The target was YwpE, a putative cysteine protease from Listeriaceae. Its binding site combined a floor of strands with neighbouring helices and loops, offering both hydrophobic surface and exposed backbone.

Target sequence: MSSVIKGATNYDKNAVVGSIAVPSVNINLMILKGTNTSNLIAGATTMLPDQTMGKGNYPLAGHHMRNQSVLFGPLMDVKKDAKIYTTDLKNVYEYKVSETKIVNETEVSVLEDAGDNRITLITCDKATETSKRLIVVGKLVKTEKLTKELQSKYFAK

The starting design was a 90-residue minibinder: GPRESLEEFERVLRENGFEEIGRAPSIKLEKGKPPELMTIHKWEHGNITVFLPVFAGYRLRKLVVEPESPKDLKLKDKLEEIFEKLKKEQ

Predicted complex (target, then binder):
Amino acid sequence: MSSVIKGATNYDKNAVVGSIAVPSVNINLMILKGTNTSNLIAGATTMLPDQTMGKGNYPLAGHHMRNQSVLFGPLMDVKKDAKIYTTDLKNVYEYKVSETKIVNETEVSVLEDAGDNRITLITCDKATETSKRLIVVGKLVKTEKLTKELQSKYFAK
Amino acid sequence: GPRESLEEFERVLRENGFEEIGRAPSIKLEKGKPPELMTIHKWEHGNITVFLPVFAGYRLRKLVVEPESPKDLKLKDKLEEIFEKLKKEQ
Repeated sequence: MSSVIKGATNYDKNAVVGSIAVPSVNINLMILKGTNTSNLIAGATTMLPDQTMGKGNYPLAGHHMRNQSVLFGPLMDVKKDAKIYTTDLKNVYEYKVSETKIVNETEVSVLEDAGDNRITLITCDKATETSKRLIVVGKLVKTEKLTKELQSKYFAK
Repeated sequence: GPRESLEEFERVLRENGFEEIGRAPSIKLEKGKPPELMTIHKWEHGNITVFLPVFAGYRLRKLVVEPESPKDLKLKDKLEEIFEKLKKEQ
């Protein structure tokens, strides 16, 4: 089990909408609908009710813990051109990281559509004593149907 | 003010053995209102977890305390009482 922490089994199993993997930094997590305390412990979380994977912006929030190897902490090490894979259990979406940046926690614009198909990964830039967020933007480069081979390749633990 | 109330609650947490171990972005959505960004602070002491959502302007609104056993309920009740007092005074 990658990145599972204490309490990870206390989430609403009906909230699971897919998975995300960032192999270069060993992220492999469930995606849960809604950014609440339970879901944030269990995996990555959607932030807006009508966001659609593969179309427009798809923002995801995740914890930065003192143990930086869990949840979204490893995003601190992600590089431009790294691959991000997601699934909505029908398709696999491949994104390529185009930008990382640090913004104030008040920067609502990171949630907005930008005229392309992108994923926006959002975490706090430190585990404590911060009001800033790390933003990782990936641009969609490929969509294909989910198969057992692709599930095993990208999302198997 | 709200900042001082937050800092006082953080002091109470530290005095009771809690350590902050993580932060996460979050968002509050209400129909007919603009989205409100917040940061969820996670504190731990033994088998007790405290989640503290902190909104812009440092306003105290909600506290979540998750004890794992009945022996922790007294500490939970203490923290909740102090939180409500500070929330009211901010």

The binder's first strand ran alongside the target's H63 to R66 loop and across the floor around C124 and R133, with its second and third strands making further contacts. All structures and effects on binding described here were a model's predictions, plausible guesses rather than measurements. Each candidate was built from, and compared with, the best design so far, called the reference.

The first candidate carried T49->V in the binder's third strand, where threonine had no steady contact with the target. It was predicted to be a comparable hit to the reference, which stayed in place. Valine leaned against target K6, but that contact apparently added little.

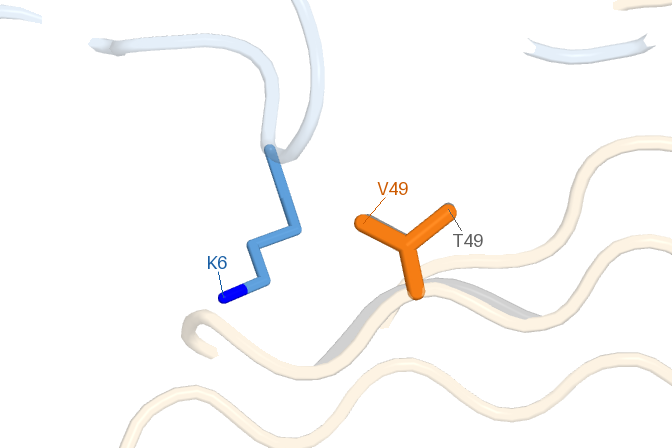
T49->V near target K6, with the old side chain gray, the new one orange and target residues blue. Throughout, dashed lines are the polar contacts of just the one model drawn; only those that persist from model to model count as bonds in the text.

Next came I21->E and S26->A in the first strand, with I40->M in the second. Binder I21 had rested against target M65 and R66 and paired backbones with R66, S26 had hydrogen-bonded to the backbone of target T35, and I40 had touched target T37. This binder was predicted to bind more strongly and became the reference. E21 kept the backbone pairing, A26 only grazed the target, M40 reached target L40 as well as T37, and the backbone of binder I27 gained a hydrogen bond to target T35. This comparison alone could not divide the credit.

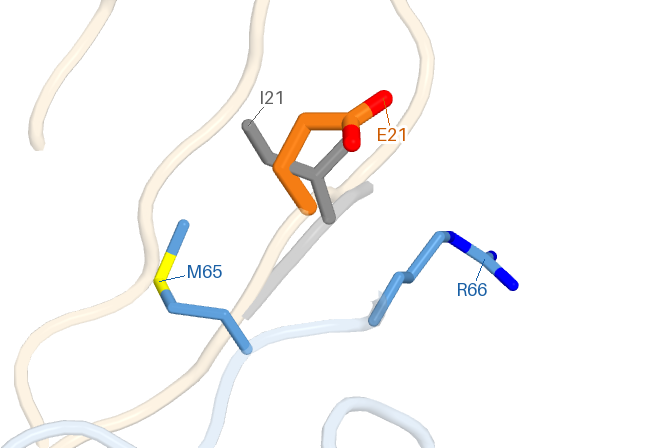
I21->E beside target M65 and R66.

M40->I reverted the second-strand methionine that lay against target T37 and L40. The computed verdict was inconsequential, and methionine stayed. Isoleucine touched only target T37, suggesting that the longer reach had contributed little to the earlier gain.

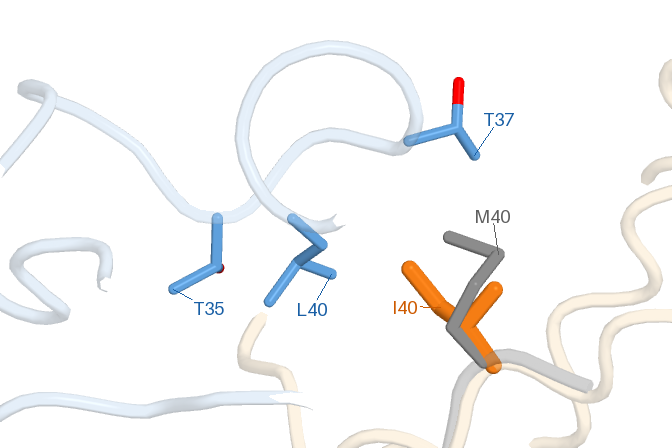
M40->I with target T35, T37 and L40.

Another candidate combined E20->N in the first strand with L37->F and T39->V in the second. Binder E20 had touched target T128 and bonded through its backbone to R66, L37 had nestled against target T106 and V108, and T39 had hydrogen-bonded to target E105 and R133. Bearing these substitutions, the binder was expected to bind far less strongly and was dropped. It could not be placed reliably on the target. Phenylalanine's bulk or the loss of threonine's hydroxyl might have been responsible, but neither was isolated.

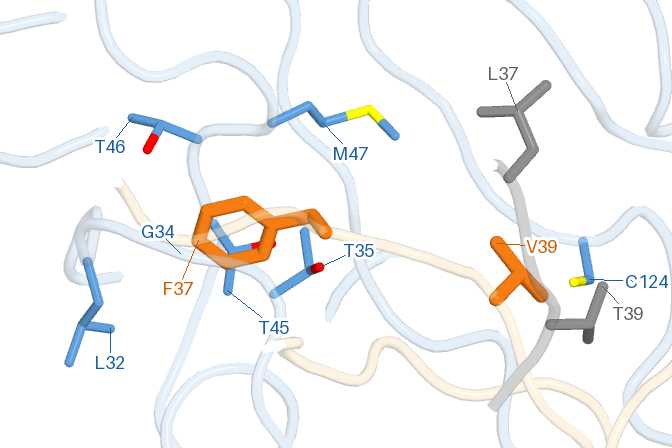
L37->F and T39->V laid onto the earlier design's pose, with target residues including T35, M47 and C124.

E21->I reverted the glutamate whose backbone paired with target R66. I'd call it a predicted loser for binding, and glutamate stayed. Isoleucine kept the pairing and regained contact with target M65 and R66, so more contact did not mean a better design. Glutamate's negative charge perhaps suited the nearby arginine, even without a modelled salt bridge.

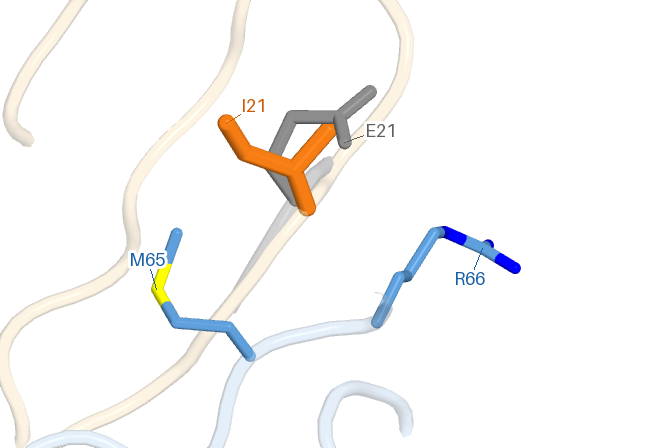
E21->I beside target M65 and R66.

I27->V shortened a first-strand residue that sat against target M47 and bonded through its backbone to target T35. The binder with valine was a stronger predicted hit and became the reference. Both contacts survived, while binder P35 now met target L48 and binder L37 reached target L111. Removing one carbon may have let the surrounding surfaces settle closer.

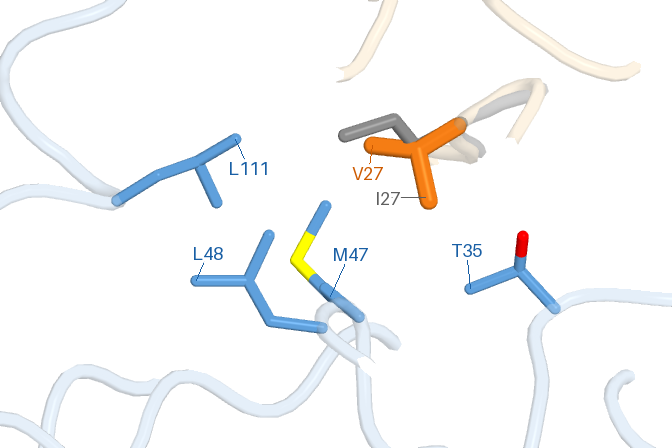
I27->V among target T35, M47, L48 and L111.

V27->Y put an aromatic ring in that same spot, where valine met target M47 and T35. Once evaluated, this binder was predicted to bind far more weakly, so valine stayed. Tyrosine still touched target M47, but the backbone bond to T35 vanished, as did the neighbouring contacts with target L48 and L111. The ring probably propped the surfaces apart.

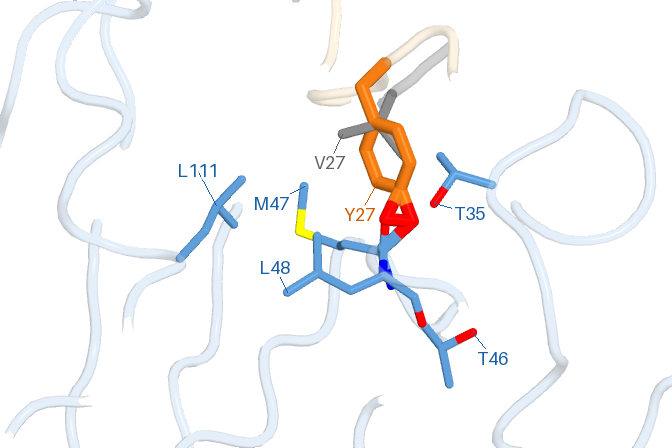
V27->Y among target T35, T46, M47, L48 and L111.

E20->Q removed the charge from the residue that touched target T128 and bonded through its backbone to target R66. The modelled effect was negligible, and the reference stood. Glutamine kept both contacts, although binder R23 lost its backbone pairing with target A127. The charge at position 20 therefore seemed dispensable.

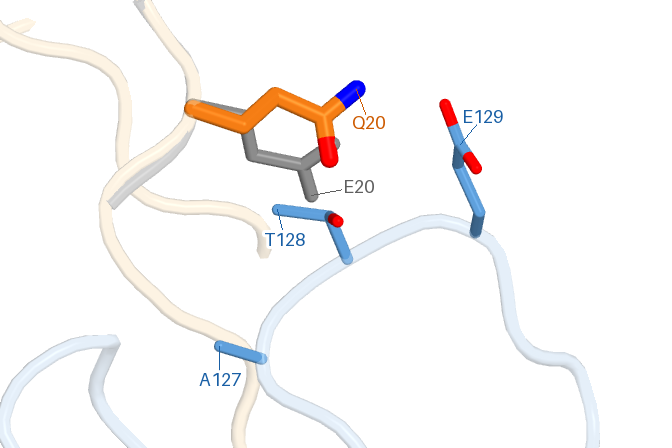
E20->Q near target A127, T128 and E129.

T39->I replaced the second-strand threonine that hydrogen-bonded to target E105 and R133. With this substitution, the binder was predicted to bind less strongly and was set aside. Isoleucine lay against target C124 and S131 instead, and binder L37 lost touch with target T106. Nonpolar contact apparently made a poor exchange for hydrogen bonds to charged partners.

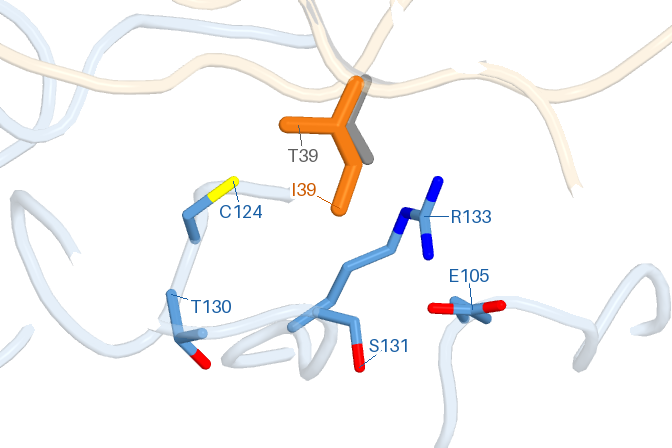
T39->I with target E105, C124, T130, S131 and R133.

G22->H added a side chain in the first strand, where glycine had only brushed target H63, H64, M65 and A127. I'd call this a heavy loser for predicted binding, and it was not kept. No dependable bound arrangement emerged. Both neighbouring binder residues paired with target backbone, so there was probably no room for a ring between them. A residue with little contact could evidently still matter by being small.

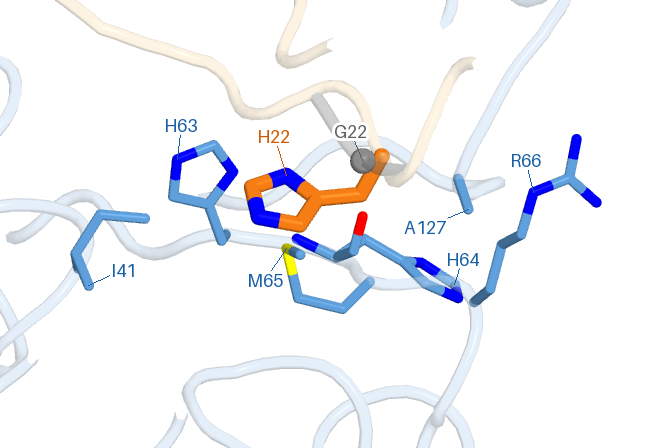
G22->H laid onto the earlier design's pose, with target I41, H63 to R66, and A127.

E21->K, A26->L and V27->M came together in the first strand. In this reference, E21 touched target M65 and paired with R66, A26 skimmed target T35, L40, M47 and R133, and V27 engaged target T35 and M47. The candidate was a far weaker predicted hit and was discarded. K21 kept only the backbone pairing, L26 touched target T35, and M27 reached target M47 and L111 but lost the bond to T35. Binder P35, L37 and M40 lost contact with target L48, L111 and L40, respectively. Crowding at positions 26 and 27, or lysine's positive charge near target R66, could have contributed.

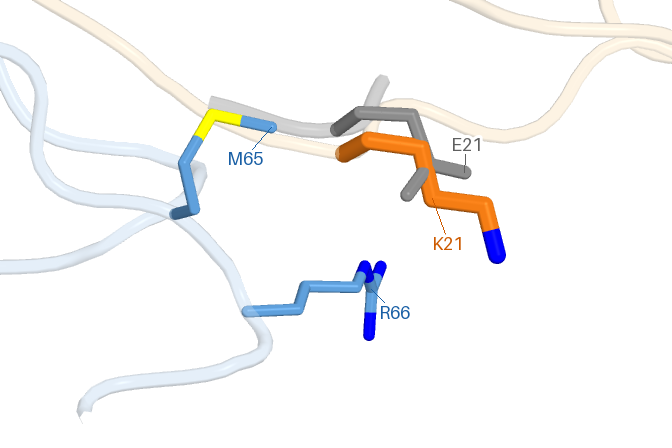
E21->K beside target M65 and R66.

P35->D, L37->A and F51->I altered a loop, the second strand and the third. Binder P35 had touched target L48, L37 had covered target T106, V108 and L111, and F51 had rested on target T37 and I41. This binder was computed to bind more weakly, leaving the reference unchanged. D35 had no steady partner, A37 met only target E105, and I51 retained only target T37. Binder E19 and E21 gained salt bridges to target R66, and binder P34 took over target L48. However, binder E20 and V27 lost backbone bonds, and M40 left target T37. The thinner hydrophobic cover and lost bonds plausibly outweighed the gains.

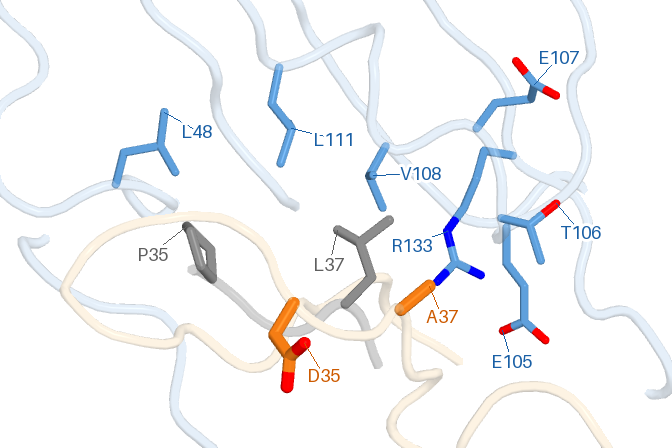
L37->A and P35->D with target residues including L48, E105, T106, V108 and L111.

R23->G and P25->Y in the first strand accompanied G46->Q in a loop. Binder R23 had hydrogen-bonded to target H63, H64, A127 and T130 while lying along C124, T128 and E129. P25 had sat on the target's floor of A61, I122, T123, C124 and R133, whereas G46 had scarcely reached target K6. The predicted verdict was severely detrimental, and the candidate was dropped. With no trustworthy pose to inspect, losing arginine's reach and forcing a large ring onto the floor were only plausible explanations.

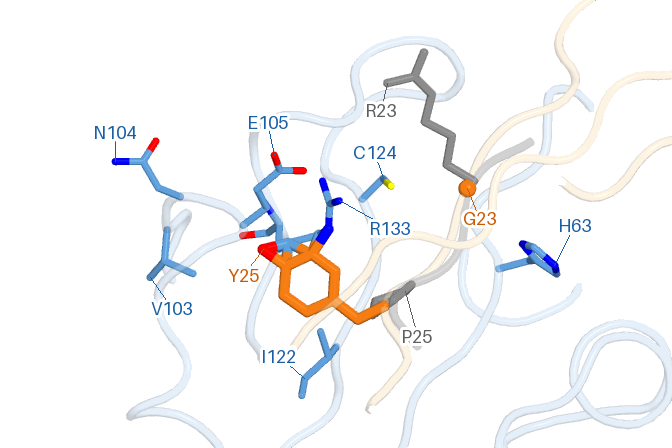
P25->Y and R23->G with target residues including H63, I122, C124 and R133.

E21->P and V27->K were joined by K42->D in the second strand. Binder E21 had engaged target M65 and R66, V27 target T35 and M47, and K42 target I41 and M65. Carrying these substitutions, the binder was expected to bind much less strongly and was not retained. Its placement was uncertain. Proline lacks the backbone NH used in strand pairing, lysine may have been too long and polar for position 27, and aspartate offered little nonpolar surface, but their effects could not be separated.

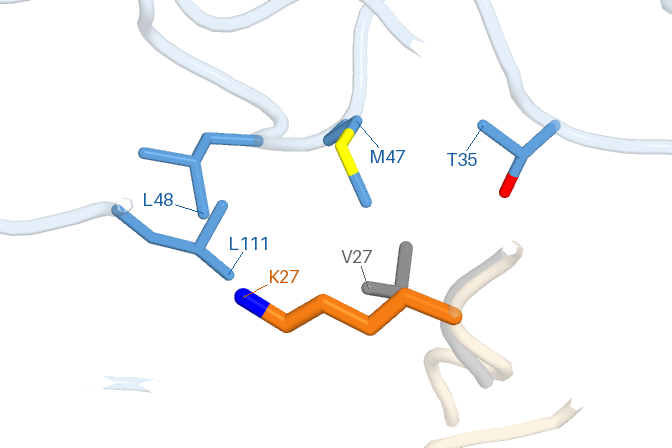
V27->K among target T35, M47, L48 and L111.

Y58->N changed a loop tyrosine that made only glancing contact with target E105. I'd call it neutral for predicted binding, and the reference stood. Asparagine made no lasting contact, consistent with a peripheral position.

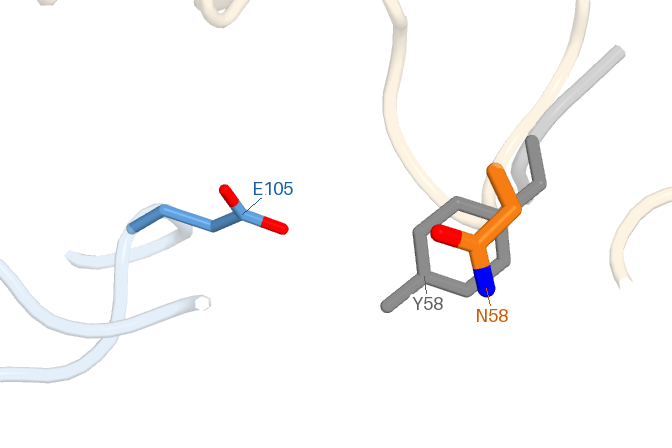
Y58->N near target E105.

E21->I returned alongside K42->V and the loop substitution A56->P. Binder E21 had met target M65 and R66, K42 had lain against target I41 and M65, and A56 had grazed target T106. This binder was a comparable predicted hit and did not replace the reference. I21 kept glutamate's contacts, V42 shifted to target H63, and P56 settled against target T106. Binder E19 gained a salt bridge to target R66, while binder A24 and E44 gained hydrogen bonds to target H63 and S3, respectively. These additions may have offset the cost seen earlier for E21->I alone.

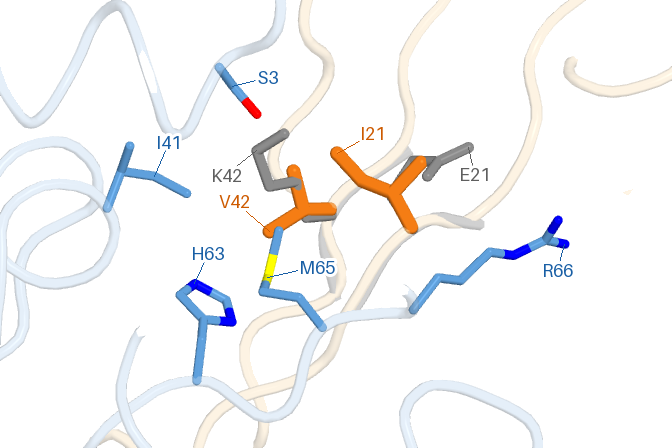
E21->I and K42->V with target S3, I41, H63, M65 and R66.

The best design overall carried I21->E, S26->A, I27->V and I40->M. It was predicted to bind better than the start, with a confidently modelled interface.

Final sequence: GPRESLEEFERVLRENGFEEEGRAPAVKLEKGKPPELMTMHKWEHGNITVFLPVFAGYRLRKLVVEPESPKDLKLKDKLEEIFEKLKKEQ

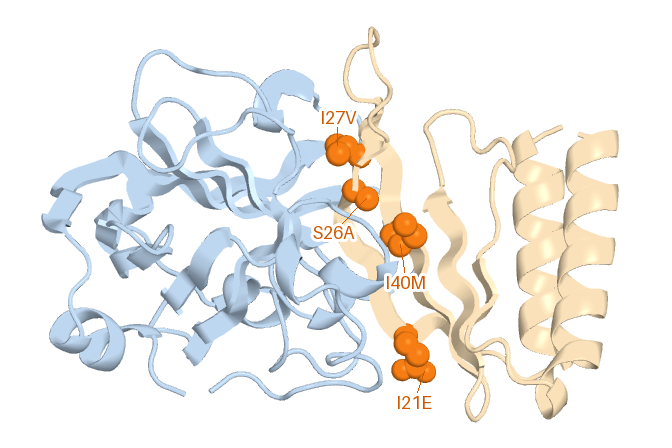
The whole final complex, with the target pale blue, the binder pale orange and side chains differing from the start as orange spheres.

Taken together, the predictions favored a binder whose first strand lay close enough to pair with the target's backbone. They preferred glutamate over isoleucine at binder position 21, glycine over histidine at 22, and compact valine at 27. Binder R23 and P25 appeared to anchor that strand, although neither was changed alone. Beyond it, the predictions favored hydrogen-bonding threonine at 39 and, on the less direct evidence of combined substitutions, hydrophobic cover from P35, L37 and F51. Binder positions 20, 40, 49 and 58 tolerated the single substitutions tried. The changes to avoid were bulky side chains at 22 or 27, a nonpolar replacement at 39 and, probably, anything that stripped away the anchors or the hydrophobic cover.